A phenylalanine on a helix of the target, a carrier domain-containing protein, lies at the center of the site this 93-residue minibinder covers. Other nonpolar side chains surround it, with acidic ones around the rim. All structures and outcomes here are computed, so every verdict on binding is a prediction, not a measurement.

Target: MNITDTAELTRLITGYYRETLGDDTLDATSDFFEAGGDSLAAFQIVHRLQELLDAEIAVALVFTYPSPAELAEVVVDDLSLAPASA

Starting binder: SLKVKISEKNFRLVVVLYGLRYKEAVENGEELPEEVAEALEEGNVEKVRKLFGVEFDESAGIPEEEAERIVEENKNNPDKAKSIIFRKVRERQ

Modelled complex:
Amino acid sequence: MNITDTAELTRLITGYYRETLGDDTLDATSDFFEAGGDSLAAFQIVHRLQELLDAEIAVALVFTYPSPAELAEVVVDDLSLAPASA
Amino acid sequence: SLKVKISEKNFRLVVVLYGLRYKEAVENGEELPEEVAEALEEGNVEKVRKLFGVEFDESAGIPEEEAERIVEENKNNPDKAKSIIFRKVRERQ
Repeated sequence: MNITDTAELTRLITGYYRETLGDDTLDATSDFFEAGGDSLAAFQIVHRLQELLDAEIAVALVFTYPSPAELAEVVVDDLSLAPASA
Repeated sequence: SLKVKISEKNFRLVVVLYGLRYKEAVENGEELPEEVAEALEEGNVEKVRKLFGVEFDESAGIPEEEAERIVEENKNNPDKAKSIIFRKVRERQ
């Protein structure tokens, strides 16, 4: 899977939000906590992202970037910087 | 792994809000991840900081008065209050 494709990750996260919250109306701009998400559900989102990306993802990112589009962008930016040697 | 920066004072309010969620979960018979439950029962801010993936940076905060206002305005939805605090910290950077 191409993890540098923010649009693809946005679509995947949107799907995770829909599945976790049981709401097929959510889209890439939907705020997780406005949509009825809570702290425990946020850990579920992070767990799915860590499985998908084989990477450690801080749960604070869901609170800081609560829409799929925002979250995808910050995750892609973080991963694109991670493997560089000094 | 990316860590989120926030002042310790702002984050201590986040920990209080998380403790409220923990109390509600216990009252409702909900299962919590053991690591989360232990950190909250101990009142261990350092464990909660690590669980959230947070680093303390005193330049990365909002005024305590503003953070307290957010908590009061959202006392019926503490998880939203936490998100607003983190978002406002982000916006000031």

That phenylalanine is Phe63. Each round mutates the parent, the best binder so far. Mutated residues are always the binder's, and the partners they touch are the target's.

What do Ser1Phe, Phe52Met and Arg90Tyr do? Ser1 touches target Glu56, Phe52 rests against Val59, Ala60 and Phe63, and Arg90 bonds to Glu70 and the Thr64 backbone. The calculation disfavors the set. Tyr90 still lies against Thr64 and Tyr65 but gives up the salt bridge and hydrogen bond, a plausible cost.

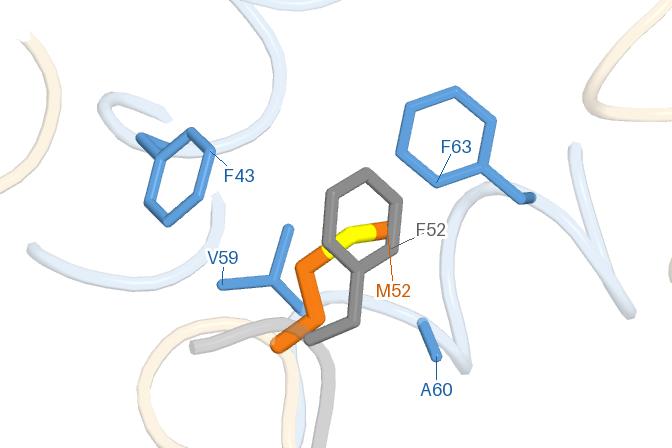
Phe52Met beside target Val59, Ala60 and Phe63, with the old side chain gray, the new one orange and target residues blue. Only one of the repeated predictions is pictured each time, with dashes for its possible hydrogen bonds; the discussion ignores those that don't recur across predictions.

How do Leu2Asn, Val4Asn and Asp79Met fare? Leu2 and Val4 cover target Leu61, while Asp79 hydrogen-bonds to Ser39. This round is strongly disfavored. The binder cannot be placed reliably, so new contacts are unknown, but two polar amides probably make poor partners for a leucine.

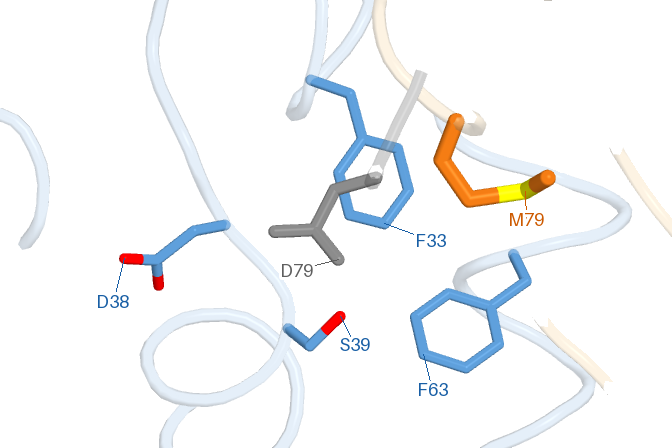
Asp79Met with target Phe33, Asp38 and Ser39.

What about Tyr18Pro, Glu42Asp and Lys82Met? Tyr18 touches target Ser39, Glu42 has no lasting partner, and Lys82 hydrogen-bonds to Ser39 while leaning on Phe63. Favored by the calculation, this design becomes the parent. Met82 keeps the Phe63 contact, Pro18 and Asp42 make no stable contacts, and binder Pro33 and Phe52 now reach target Phe43. An uncharged chain may suit the Phe63 ring better, though no mutation is tested alone.

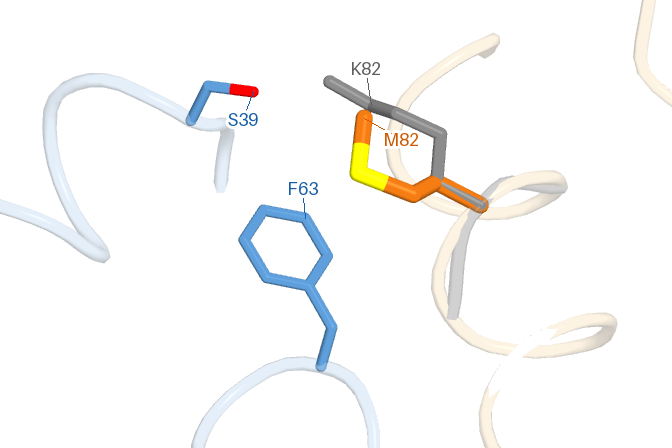
Lys82Met near target Ser39 and Phe63.

What follows from Val26Ile, Phe52Met and Asp79Ser? Val26 has no regular partner, Phe52 meets target Phe43 and Phe63, and Asp79 bonds to Ser39. The calculation is about indifferent, and the parent stays. Met52 preserves backbone hydrogen bonds to Val59 and Ala60, and Ser79 still bonds to Ser39, which may explain the tolerance.

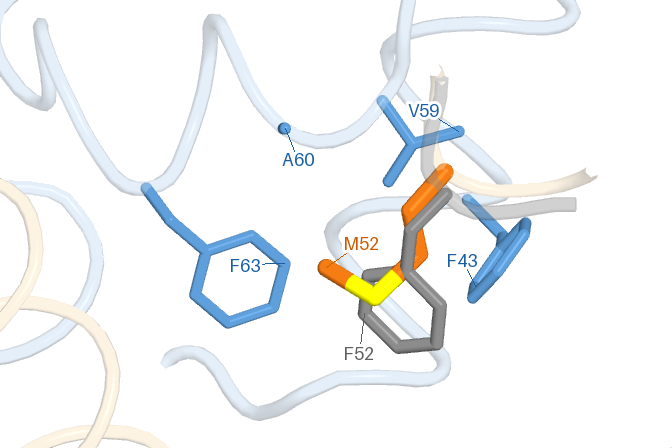
Phe52Met among target Phe43, Val59, Ala60 and Phe63.

Do Ser1Arg and Val36Leu change anything? Ser1 sits against target Glu56, and Val36 against Phe43. The pair is disfavored. Arg1 gains a salt bridge to Asp78 and Leu36 still meets Phe43, but binder Leu2 leaves target Leu61. An exposed charge pair may not repay that lost nonpolar contact.

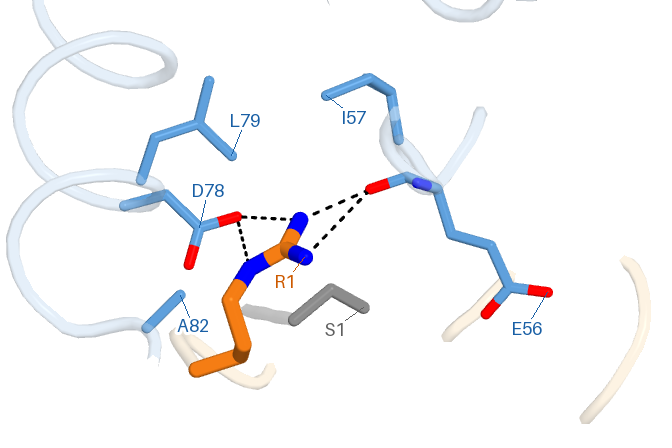
Ser1Arg with target Glu56 and Asp78.

What happens with Leu32Ala, Leu51Phe and Asp79Gln? Leu32 grazes target Ser39 and Leu40, Leu51 grazes Phe43 and Val59, and Asp79 bonds to Ser39. The calculation disfavors them. Phe51 makes fuller contact, but Gln79 loses the Ser39 hydrogen bonds, perhaps because it is too long to form them.

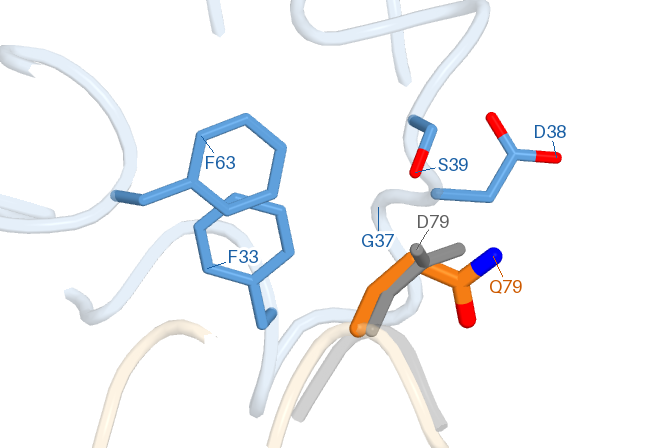
Asp79Gln beside target Phe33, Asp38 and Ser39.

And Leu32Pro with Phe52Met? Leu32 brushes target Ser39 and Leu40 from a loop, while Phe52 lies against Phe43 and Phe63. The result is about level with the parent, which is kept. Pro32 drops out of contact and Met52 retains the backbone bonds, suggesting that neither original side chain is essential.

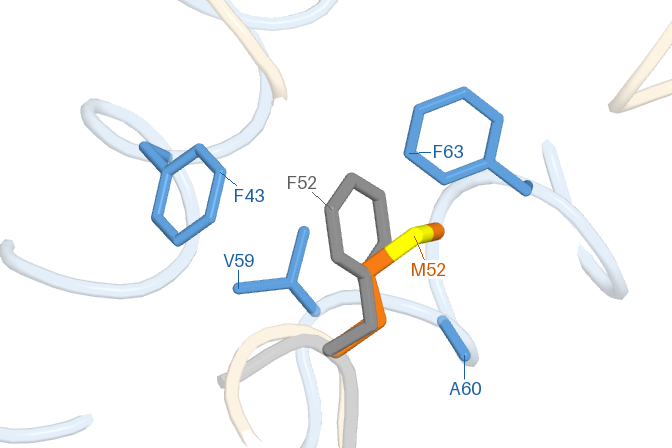
Phe52Met facing target Phe43, Val59, Ala60 and Phe63.

How are Leu32Phe and Ser83Arg received? Leu32 skims target Leu40; Ser83 nestles against Phe33 and Phe63 and hydrogen-bonds to the Phe63 backbone. They are heavily disfavored by the calculation. Phe32 settles against Leu40 and Phe43, and Arg83 pairs with Glu34, but its ties to Phe63 vanish. Arginine is probably too bulky for serine's place.

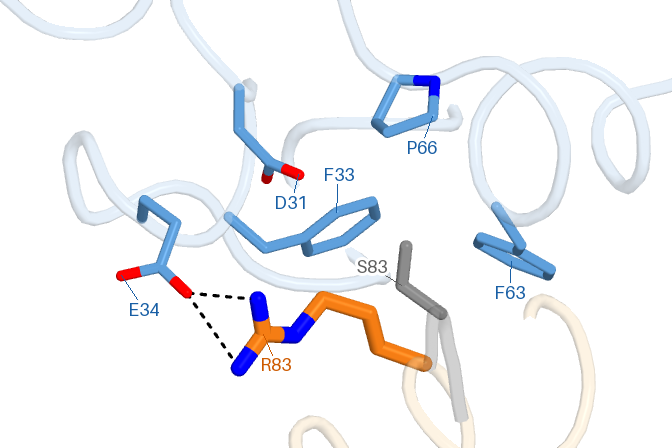
Ser83Arg with target Phe33, Glu34 and Phe63.

What comes of Leu2Asn, Lys80Tyr and Met82Gln? Leu2 touches target Leu61 and Asp78, Lys80 forms a salt bridge with Glu34, and Met82 rests on Phe63. The calculation strongly disfavors this round. Asn2 keeps only a backbone bond to Asp78, Tyr80 trades the salt bridge for a hydrogen bond, and Gln82 brings an amide to Phe63. Lost nonpolar cover and lost charge pairing could both contribute.

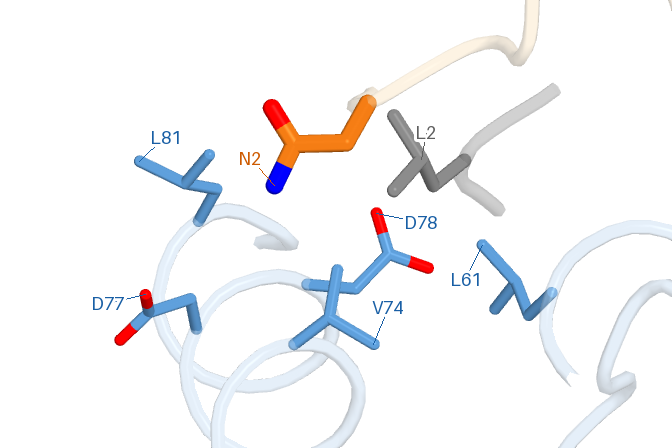
Leu2Asn near target Leu61 and Asp78.

Where do Tyr22Leu, Phe52Val and Arg90Tyr lead? Tyr22 hydrogen-bonds to target Ser39, Phe52 spans Phe43 and Phe63, and Arg90 holds Thr64 and Glu70. The combination is disfavored. Leu22 loses its hydrogen bond, Val52 reaches neither ring, and Tyr90 again lacks arginine's polar links. Any of these losses may matter.

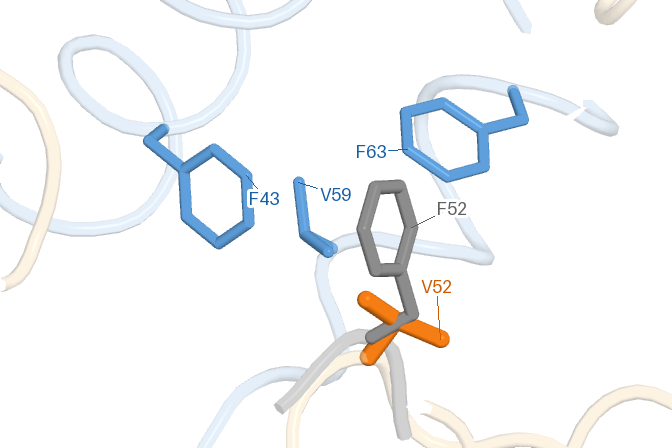
Phe52Val with target Phe43, Val59 and Phe63.

What of Tyr22Phe, Met82Ile and Ser83Arg? Tyr22 bonds to target Ser39, and Met82 and Ser83 both touch Phe63. This design is disfavored by a wide margin. Phe22 has no hydroxyl to offer, Ile82 stays on Phe63, and Arg83 leaves that ring and pairs with Asp31. Again, a new salt bridge seems a poor exchange for serine's close fit.

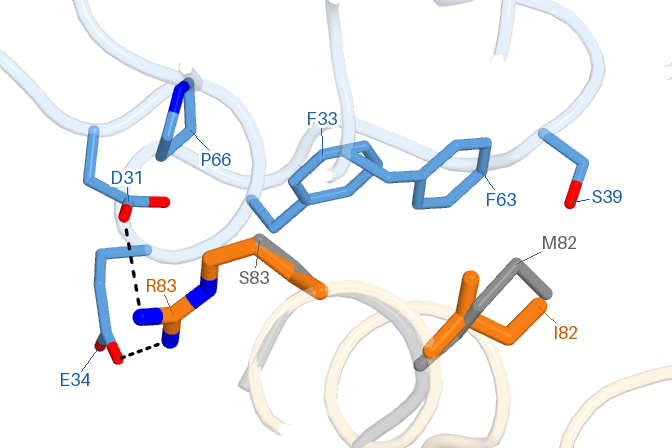
Ser83Arg and Met82Ile beside target Asp31, Phe33 and Phe63.

How do Ser1Met and Val4Thr compare with the parent? Ser1 touches target Glu56, and Val4, on a strand, covers Ala60 and Leu61. The calculation sharply disfavors them. Met1 adds contact with Ala58, but Thr4 only brushes its neighbors. Threonine resembles valine in shape, so its hydroxyl is a likely misfit on this nonpolar patch, although Met1 may share the blame.

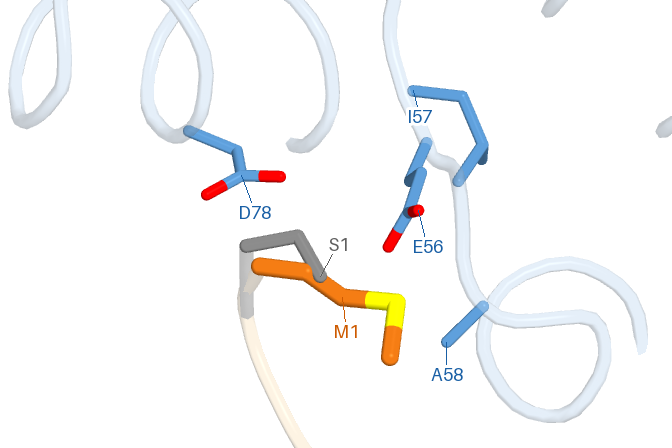
Ser1Met near target Glu56 and Ala58.

What do Ala37Leu and Asp79Ser bring? Ala37 has no lasting target contact, while Asp79 lies against Phe33 and Asp38 and bonds to Ser39. The calculation favors the pair, and both are carried forward. Leu37 makes no stable contact either, but Ser79 bonds to the Gly37 backbone and binder Glu30 takes up target Ser39. Removing a negative charge beside Asp38 may help. Yet Asp79Ser appeared in a level round earlier, so Leu37 may contribute in a way its contacts do not explain.

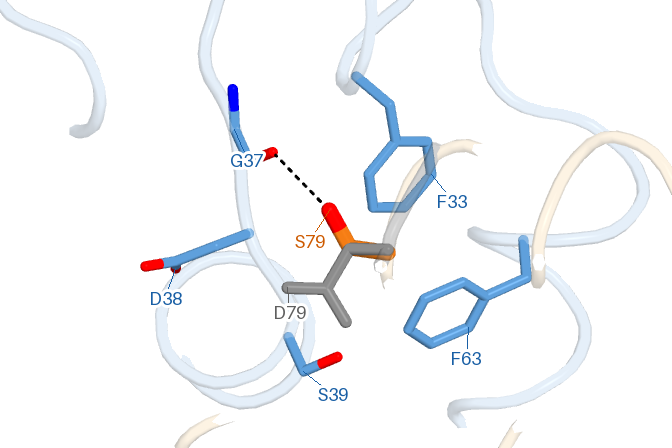
Asp79Ser with target Gly37, Asp38 and Ser39.

What is the effect of Ser1Asn, Ser79Met and Ser83Ile? Ser1 meets target Glu56, while Ser79 and Ser83 bond to the backbones of Gly37 and Phe63, respectively. The round is strongly disfavored. Asn1 makes only glancing contact, both hydrogen bonds disappear, and binder Lys80 loses its salt bridge to target Glu34. Larger side chains may push this binder helix out of place.

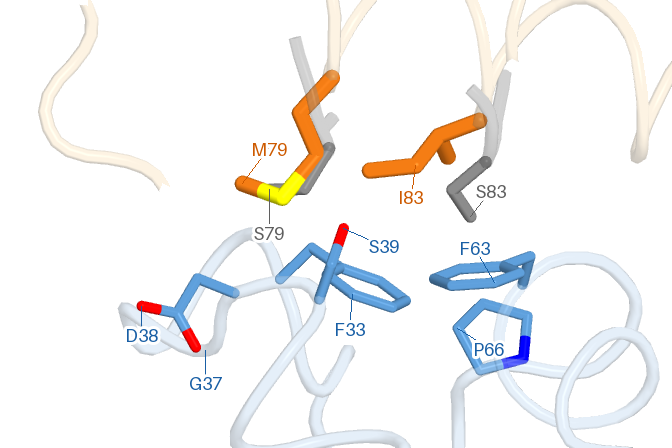
Ser79Met and Ser83Ile beside target Phe33, Gly37 and Phe63.

How about Ser1Met, Pro18Tyr and Ser79Asp? Ser1 touches target Glu56, Pro18 has no regular partner, and Ser79 bonds to Gly37. The calculation greatly disfavors them. Met1 extends to Ile57 and Ala58, and Tyr18 and Asp79 return to Ser39, which loses its bonds with binder Glu30. Asp79 also sits close to the like charge of Asp38, so repulsion may be part of the cost.

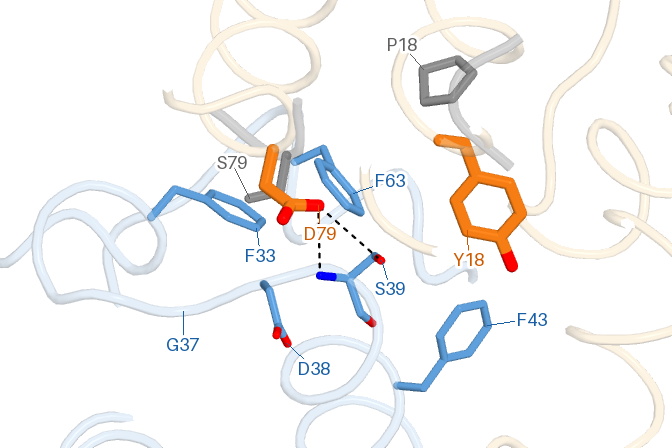
Ser79Asp and Pro18Tyr near target Asp38, Ser39 and Phe43.

What results from Val4Phe and Lys80His? Val4 covers target Ala60 and Leu61, and Lys80 pairs with Glu34. Together they are disfavored. Phe4 exchanges Leu61 for Thr64, His80 leaves Glu34 for Phe33, and binder Arg90 loses its salt bridge to target Glu70. The phenyl ring may be too large here, and mostly neutral histidine is probably a weak substitute for lysine.

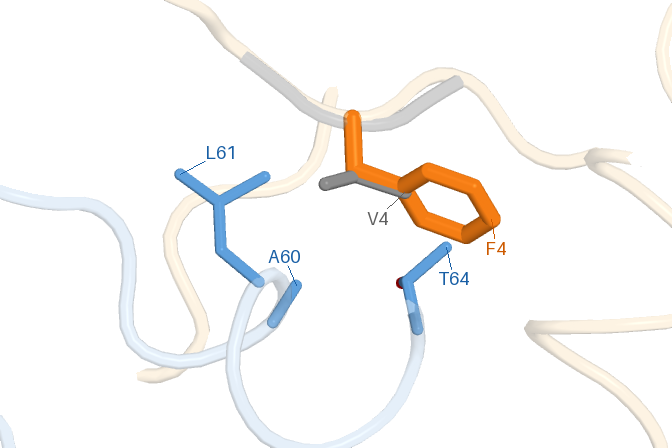
Val4Phe with target Ala60, Leu61 and Thr64.

The best design overall carries Tyr18Pro, Ala37Leu, Glu42Asp, Asp79Ser and Lys82Met. It is strongly favored by the calculation over the start, and its interface is predicted with confidence.

Final binder: SLKVKISEKNFRLVVVLPGLRYKEAVENGEELPEEVLEALEDGNVEKVRKLFGVEFDESAGIPEEEAERIVEENKNNPSKAMSIIFRKVRERQ

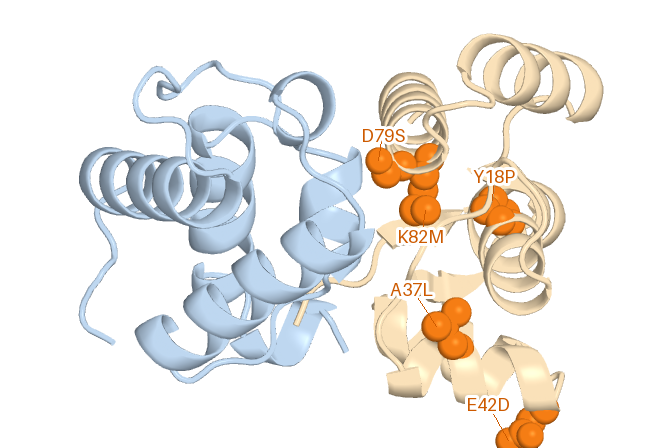
The final complex, with the target pale blue, the binder pale orange and side chains that differ from the start as orange spheres.

What does this target want from a binder? Since mutations came in groups, preferences at single positions are inferences. The predictions favor a helix laid across target Phe33 and Phe63, with small hydrogen-bonding serines at binder positions 79 and 83 and nonpolar Met82 and Phe86 against Phe63. Around them, binder Lys80, Arg87 and Arg90 pair with target Glu34, Asp31 and Glu70, respectively.

They also favor aliphatic Leu2 and Val4 on the binder, covering target Leu61. Binder position 52 accepts phenylalanine or methionine, either of which reaches target Phe63 while its backbone bonds to Val59 and Ala60. The predictions count against polar side chains at binder positions 2 and 4, bulk at 4, 79 and 83, replacing Ser1 with larger residues, and giving up the salt bridges at the rim.